Biochemist: What surface does the binder cover on our target, an ArpU-family phage transcriptional regulator from Ligilactobacillus equi?

Structural biologist: A mostly helical patch that mixes small hydrophobic residues with polar and acidic ones, plus the nearby N-terminal loop. All structures and binding effects here are computed, not measured.

Biochemist: The target sequence is MIFDEVDQKKTADKVDTFFKKDYERLKVMASVSIGSSSYGERVSESKLNGQEERYTRKAWASQIVEAVQTAINSCDERCKNLLELRYLKNYAVWQVAQNIGYSDSMYHQLRRKACNQFADAFEVVAEPLLGDDSDLHVYK

The starting minibinder is MLLRLLRFLPPLVIIKLARLLSRFLPRRGSDPDVEVKIEPLDENRARVTVRIDGETFRFDVEITPNTTEDELERIVVKVVVKTKEEYRERRRR

The two are predicted to dock like this:
Amino acid sequence: MIFDEVDQKKTADKVDTFFKKDYERLKVMASVSIGSSSYGERVSESKLNGQEERYTRKAWASQIVEAVQTAINSCDERCKNLLELRYLKNYAVWQVAQNIGYSDSMYHQLRRKACNQFADAFEVVAEPLLGDDSDLHVYK
Amino acid sequence: MLLRLLRFLPPLVIIKLARLLSRFLPRRGSDPDVEVKIEPLDENRARVTVRIDGETFRFDVEITPNTTEDELERIVVKVVVKTKEEYRERRRR
């Protein structure tokens, strides 16, 4: 088959974990302050290397955060809204369901669809940054 | 007038779209039977036709002479996502 068979339920759970753990960590890394240079003071080479590493990690994390946003924006409108409310704004499940006008049952169906659309989009957008780690699918 | 029309050159758009779409082929595969055809519909729209294993998927997308590379990438991602989703649905029935 041109596309491997995906376990959509497990994929949705892996995407949920990605948002709750990895994405939260990436946001922190992307927000790290980069120190300004001091006038008239030379710093040690090890301190300069430390600041370059922090800047490189910050830039890398920022690119992944942007890829997440691009992947969300590539989903269907209802899926995008669910992902934004649930995972970016951290609304509780009942708040998201109320906002999008769905019952709890319909919410869980939409969440599975949204997470699978996200996994498809993120694999594409994040591949140059993460290689194989951009693939959040769980295969059967 | 002519300069505006020259900015909307289907071959250049088709080449960029094809290059971006080729990044989504299966990792194993050099051999999937995938064909992509892109046809302008008017000044503001094109039809992307994807053929996979004899099945055809069609998407109308908004492409204008002012479409940026970022907009093209989002269009490609949407086409890939919808193609994968619909392909999986057809195979599960």

Each step mutates the parent, the best binder so far. First come P26W, V81H and R88K.

Structural biologist: Binder loop residue P26 grazes target I2. In the binder's second helix, V81 rests against target Q117, D120 and A121, and R88 forms a salt bridge with D120. Predicted binding is reduced, with no reliable placement of the variant. Histidine may fit poorly in valine's space, but any of the three could be responsible.

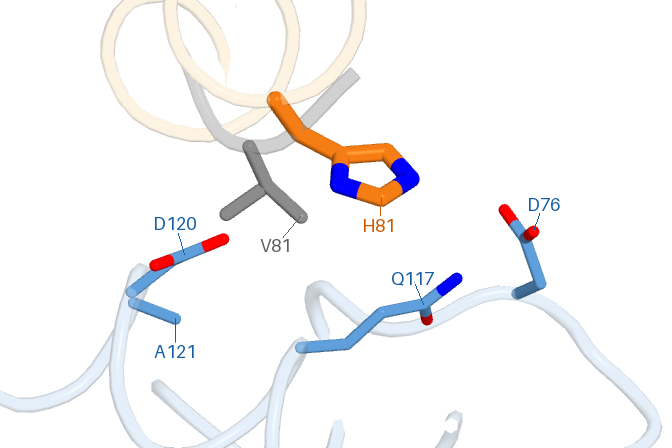
V81H near target D76, Q117, D120 and A121, with the old side chain gray, the new orange and target residues blue. Dashes in these pictures mark polar contacts in a single prediction; the text counts only contacts that most of the models share.

Biochemist: What about D70Q and R74E?

Structural biologist: Both lie in the second helix, where D70 has no lasting contact and R74 only brushes target T70 and S74. The variant is predicted to bind much more tightly and becomes the parent. Q70 hydrogen-bonds to target T70, while E74 lies against target N73, hydrogen-bonds to it and makes a backbone hydrogen bond with S74. These mid-length polar side chains probably suit the uncharged polar patch, though their contributions can't be separated.

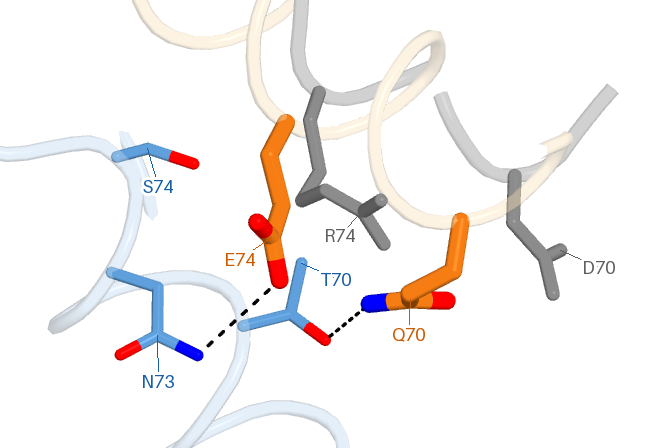
R74E and D70Q with target T70, N73 and S74.

Biochemist: Next are D33E, E74L and V77F.

Structural biologist: Loop residue D33 skims target I2, E74 holds those new bonds, and second-helix V77 nestles against target S74, A121 and V125. This is far inferior by the score, and its placement is uncertain. Leucine's side chain cannot hydrogen-bond, and phenylalanine may overfill the valine's site.

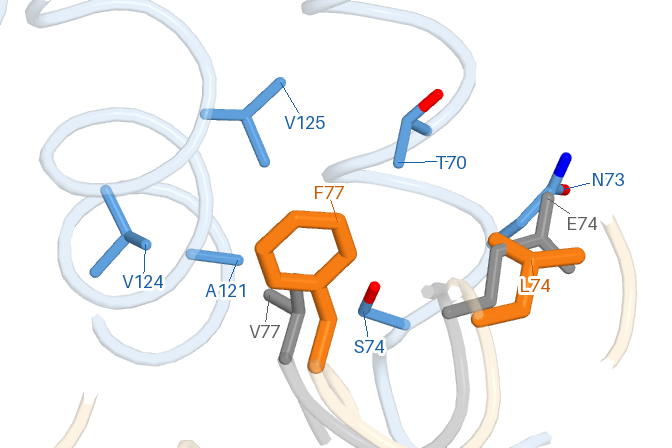
V77F and E74L with target T70, N73, S74, A121, V124 and V125.

Biochemist: And K78R with R91I?

Structural biologist: Along the second helix, K78 leans on target S74 and R91 on target M1. The variant is predicted to bind more weakly. R78 keeps the S74 contact and adds a hydrogen bond to the target's N73 backbone, but I91 loses hold of the target. That loss may outweigh the added bond.

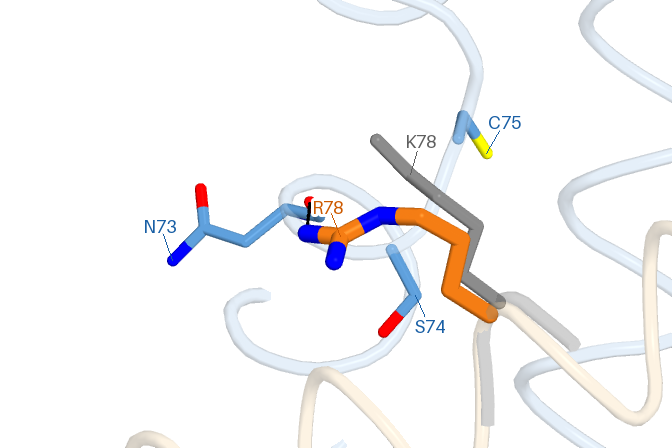
K78R with target N73, S74 and C75.

Biochemist: How do E85Q and R92E fare?

Structural biologist: Second-helix E85 hydrogen-bonds to target Q117 but sits near the like charge of target D76. R92, in the tail, just reaches target Q8. Predicted binding is sharply reduced, with no dependable pose. Glutamine should relieve the repulsion, so either the glutamate matters or the tail's charge reversal is costly beside an acidic surface.

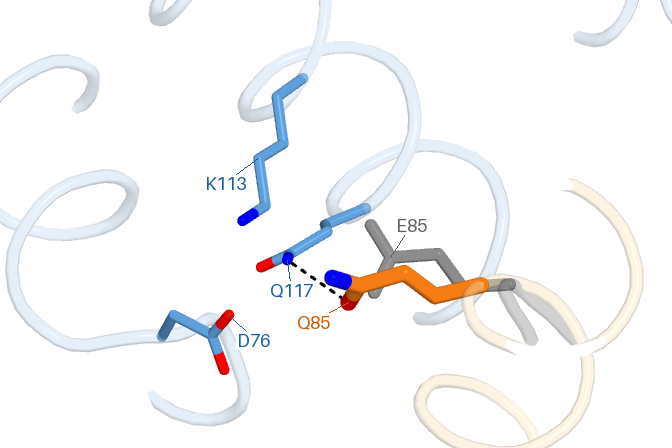
E85Q with target D76, K113 and Q117.

Biochemist: Take V81A, E85Y and R92N.

Structural biologist: V81 covers target Q117, D120 and A121, E85 bonds to Q117, and R92 grazes target Q8. The result is greatly inferior by the score, and the binder can't be placed with confidence. Alanine could leave a gap mid-interface, although tyrosine's bulk or the lost arginine might also hurt.

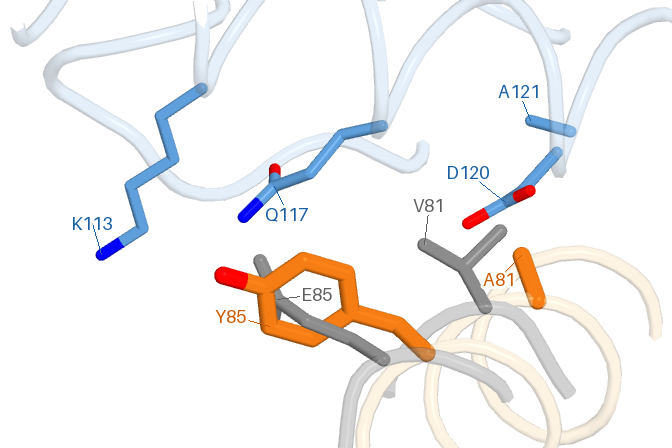
V81A and E85Y with target K113, Q117, D120 and A121.

Biochemist: What does S30E do alone?

Structural biologist: S30 is a loop residue with no steady partner on the target. Predicted binding is improved, so this becomes the parent. E30 has no steady partner either. Elsewhere, binder F24 gains contact with target E127, while binder P26 and I52 leave target I2 and binder K84 leaves target F3. A shift in the pose may be involved, but the contacts don't explain the gain.

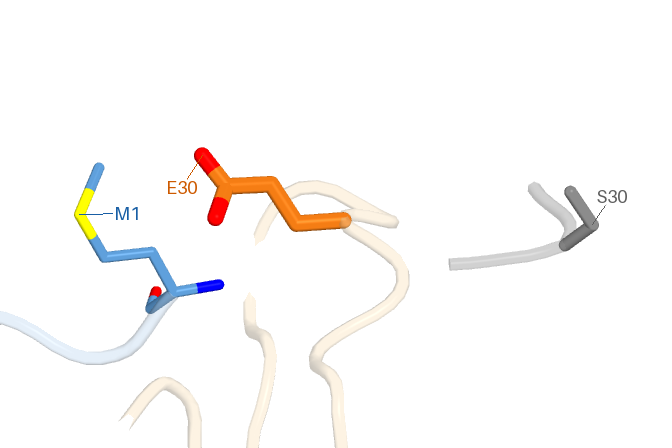
S30E near target M1, with the old binder laid onto the new pose.

Biochemist: Then P26G and R92A?

Structural biologist: Both are peripheral, with P26 at most skimming target I2 and R92 target Q8. The variant is predicted to bind far more weakly and has no convincing pose. Such faint contacts hardly account for that. Glycine may loosen the loop, or the tail's positive charge may help at a distance.

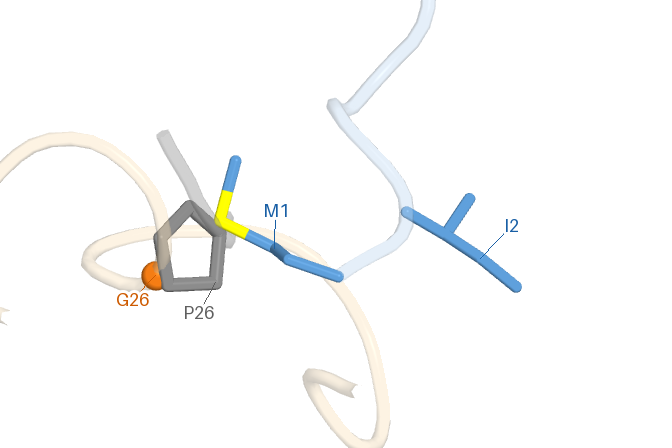
P26G with target M1 and I2.

Biochemist: Now L12V and K82Y.

Structural biologist: L12, in the first helix, is out of contact, and K82, in the second, forms a salt bridge with target D76. Predicted binding is essentially unchanged, so the parent stays. V12 makes no contact, Y82 lies against D76 and hydrogen-bonds to it, and binder E85 settles against target Q117. These contacts may compensate for the salt bridge.

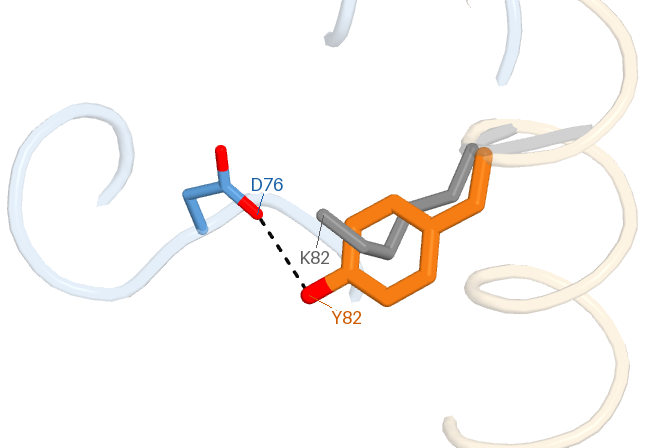
K82Y with target D76.

Biochemist: What happens with R23L, R27N and R91V?

Structural biologist: First-helix R23 pairs with target E127, loop residue R27 brushes target I2, and R91 now rests on target F3. The variant is markedly inferior by the score. None of the replacements keeps a steady contact. Removing three long, positive side chains probably costs both reach and attraction to the target's acidic groups.

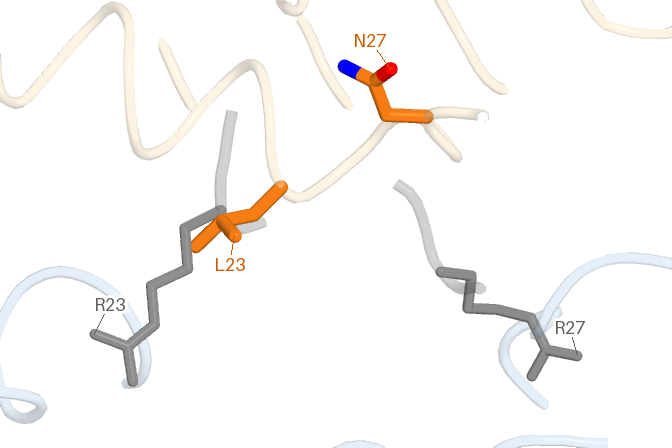
R27N and R23L, with the old binder laid onto the new pose and no target residue close enough to draw.

Biochemist: Consider E74D, K78L and E85W.

Structural biologist: E74 bonds to target N73 and S74, K78 lies against S74, and E85 bonds to target Q117. Predicted binding is greatly reduced, and no trustworthy pose emerges. Aspartate keeps the charge but may be too short, while leucine and tryptophan bring hydrophobic bulk to polar sites.

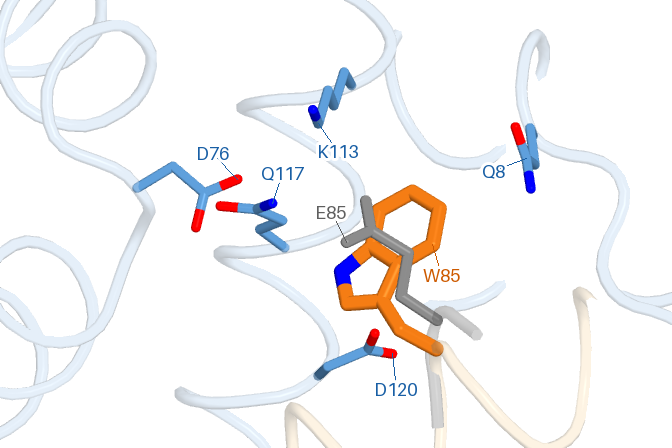
E85W with target Q8, D76, K113, Q117 and D120.

Biochemist: And I14A with V76L?

Structural biologist: Neither binder residue, I14 in the first helix or V76 in the second, steadily touches the target. The variant is superior by the score and is carried forward. The replacements make no contact either, and binder L20 loses its contact with target V124. Alanine and leucine favor helices more than the beta-branched residues they replace, which might help, but the interface offers no explanation.

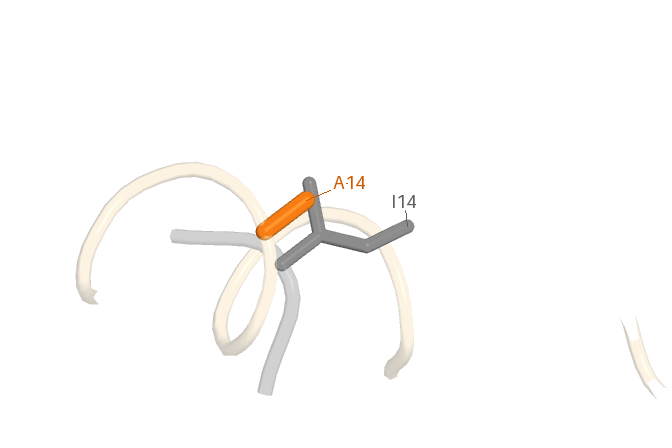
I14A, with no target residue close enough to draw.

Biochemist: What of F24Y and F59Y?

Structural biologist: First-helix F24 lies across target E123, V124 and E127, while F59, in the third strand, has no target contact. The pair is predicted to bind much more weakly, with an unreliable pose. Each mutation adds just a hydroxyl, which can be costly if buried without a partner, but this step can't say which one matters.

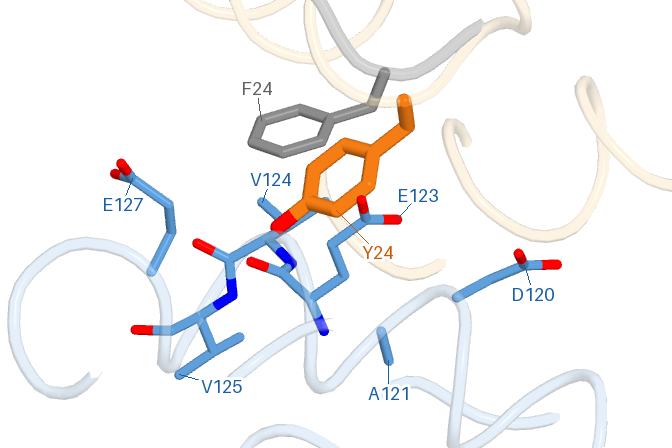
F24Y laid onto the earlier pose, with target D120, A121, E123, V124, V125 and E127.

Biochemist: Next, E74R and E85M.

Structural biologist: E74 holds target N73 and S74, and E85 holds target Q117. Predicted binding is strongly reduced, leaving the placement in doubt. Restoring the original arginine plausibly undoes the bonds at 74, and methionine is a poor hydrogen-bonding substitute at 85.

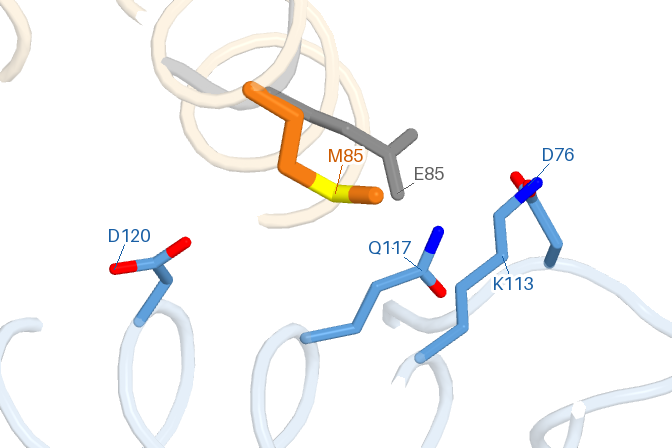
E85M laid onto the earlier pose, with target D76, K113, Q117 and D120.

Biochemist: How about R19E, F24Y and E73F?

Structural biologist: First-helix R19 has no contact, F24 covers target E123, V124 and E127, and second-helix E73 grazes target T70 and V125. This variant is predicted to bind more tightly and becomes the parent. E19 stays out of contact, Y24 keeps the ring's contacts and hydrogen-bonds to E127, and F73 settles onto T70 and V125. Binder L25 also meets target F3, while binder R27 touches target D4 and hydrogen-bonds to target Y139. The added hydrophobic cover and bonds probably help together. Since Y24 is accommodated here, F59Y becomes the likelier cause of the earlier loss.

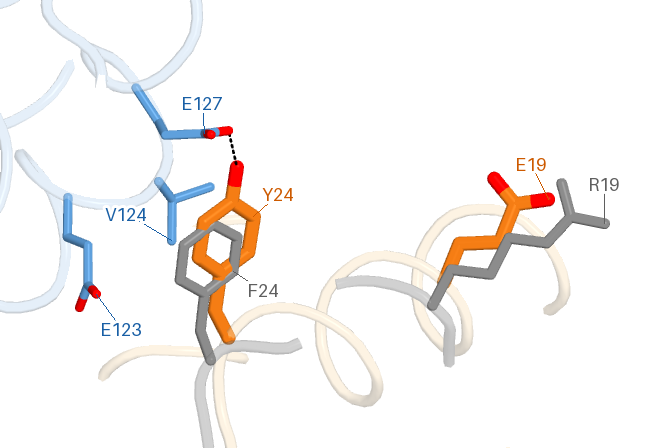
F24Y and R19E with target E123, V124 and E127.

Biochemist: Then R23K and K82Y?

Structural biologist: R23 and K82 form salt bridges with target E127 and D76, respectively. Predicted binding is about the same, and neither mutation is kept. K23 preserves its bridge and Y82 rests on D76, although binder R27 lets go of target D4 and loses its bond to target Y139. Either positive residue seems to serve at 23.

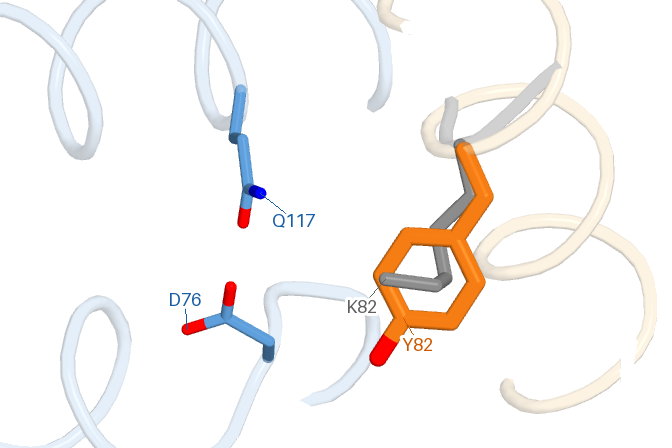
K82Y with target D76 and Q117.

Biochemist: And F57Y with K82Y?

Structural biologist: F57, in the third strand, is out of contact, and K82 pairs with target D76. The variant is level with the parent by the score and isn't adopted. Y57 makes no contact, Y82 again rests on D76, and binder E85 is no longer near that like charge. The salt bridge at 82 looks replaceable.

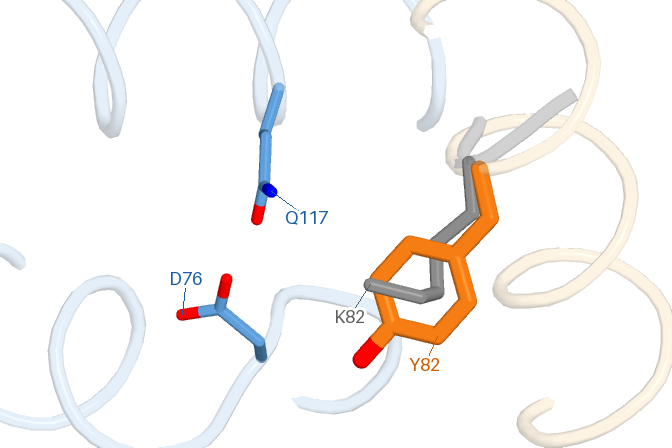
K82Y beside target D76 and Q117.

Biochemist: What do V80G and R88N do?

Structural biologist: In the second helix, V80 lightly touches target V124 and R88 bridges to target D120. Predicted binding is heavily reduced. G80 has no contact, and N88 merely brushes target F3. Binder Y24 moves from target E123 and E127 to D120, hydrogen-bonding to its backbone, and binder L25 picks up target I2. The lost salt bridge and a helix weakened by glycine could both contribute.

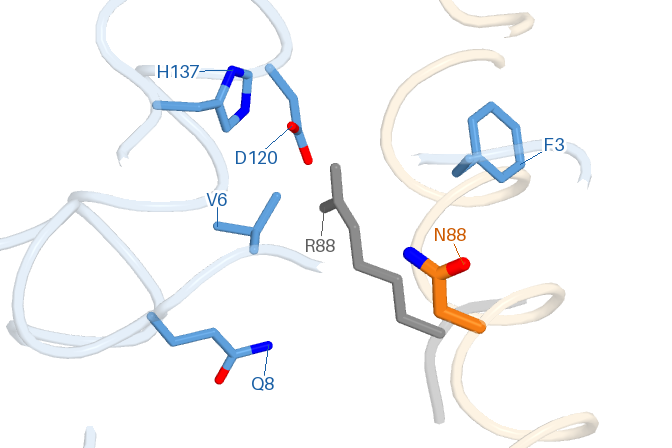
R88N with target F3, V6, Q8, D120 and H137.

Biochemist: Which design comes out best overall?

Structural biologist: The one carrying I14A, R19E, F24Y, S30E, D70Q, E73F, R74E and V76L. It has a confidently modelled interface and is predicted to bind much more tightly than the start. Its sequence is MLLRLLRFLPPLVAIKLAELLSRYLPRRGEDPDVEVKIEPLDENRARVTVRIDGETFRFDVEITPNTTEQELFEILVKVVVKTKEEYRERRRR

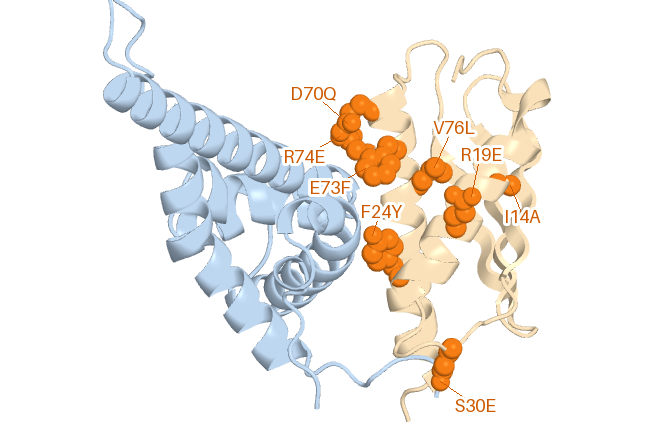
The final complex, with the target pale blue, the binder pale orange and side chains that differ from the start as orange spheres.

Biochemist: So what does this target want from a binder?

Structural biologist: The predictions favor a helix with compact hydrophobic residues at its center: binder V77 against target A121, V124 and V125, and binder V81 against target Q117, D120 and A121. Aromatic rings suit the flanks, with binder F73 on target T70 and V125, Y24 across target V124 and E127, and Y87 joining L25 on target F3.

Polar partners are favored around that center: binder Q70 for target T70, E74 for target N73 and S74, and E85 for target Q117. The target's acidic D120, E123 and E127 are met by positive binder residues R88, K84, R27 and R23. Lysine also serves at 23, and either lysine or tyrosine at 82.

The predictions argue against resizing the central valines, replacing E74 or E85, stripping arginines from the rim and tail, swapping R88 even for lysine, or introducing glycine at 26 or 80. Those mutations all came in combinations, so each warning is an inference about its part in a shared loss.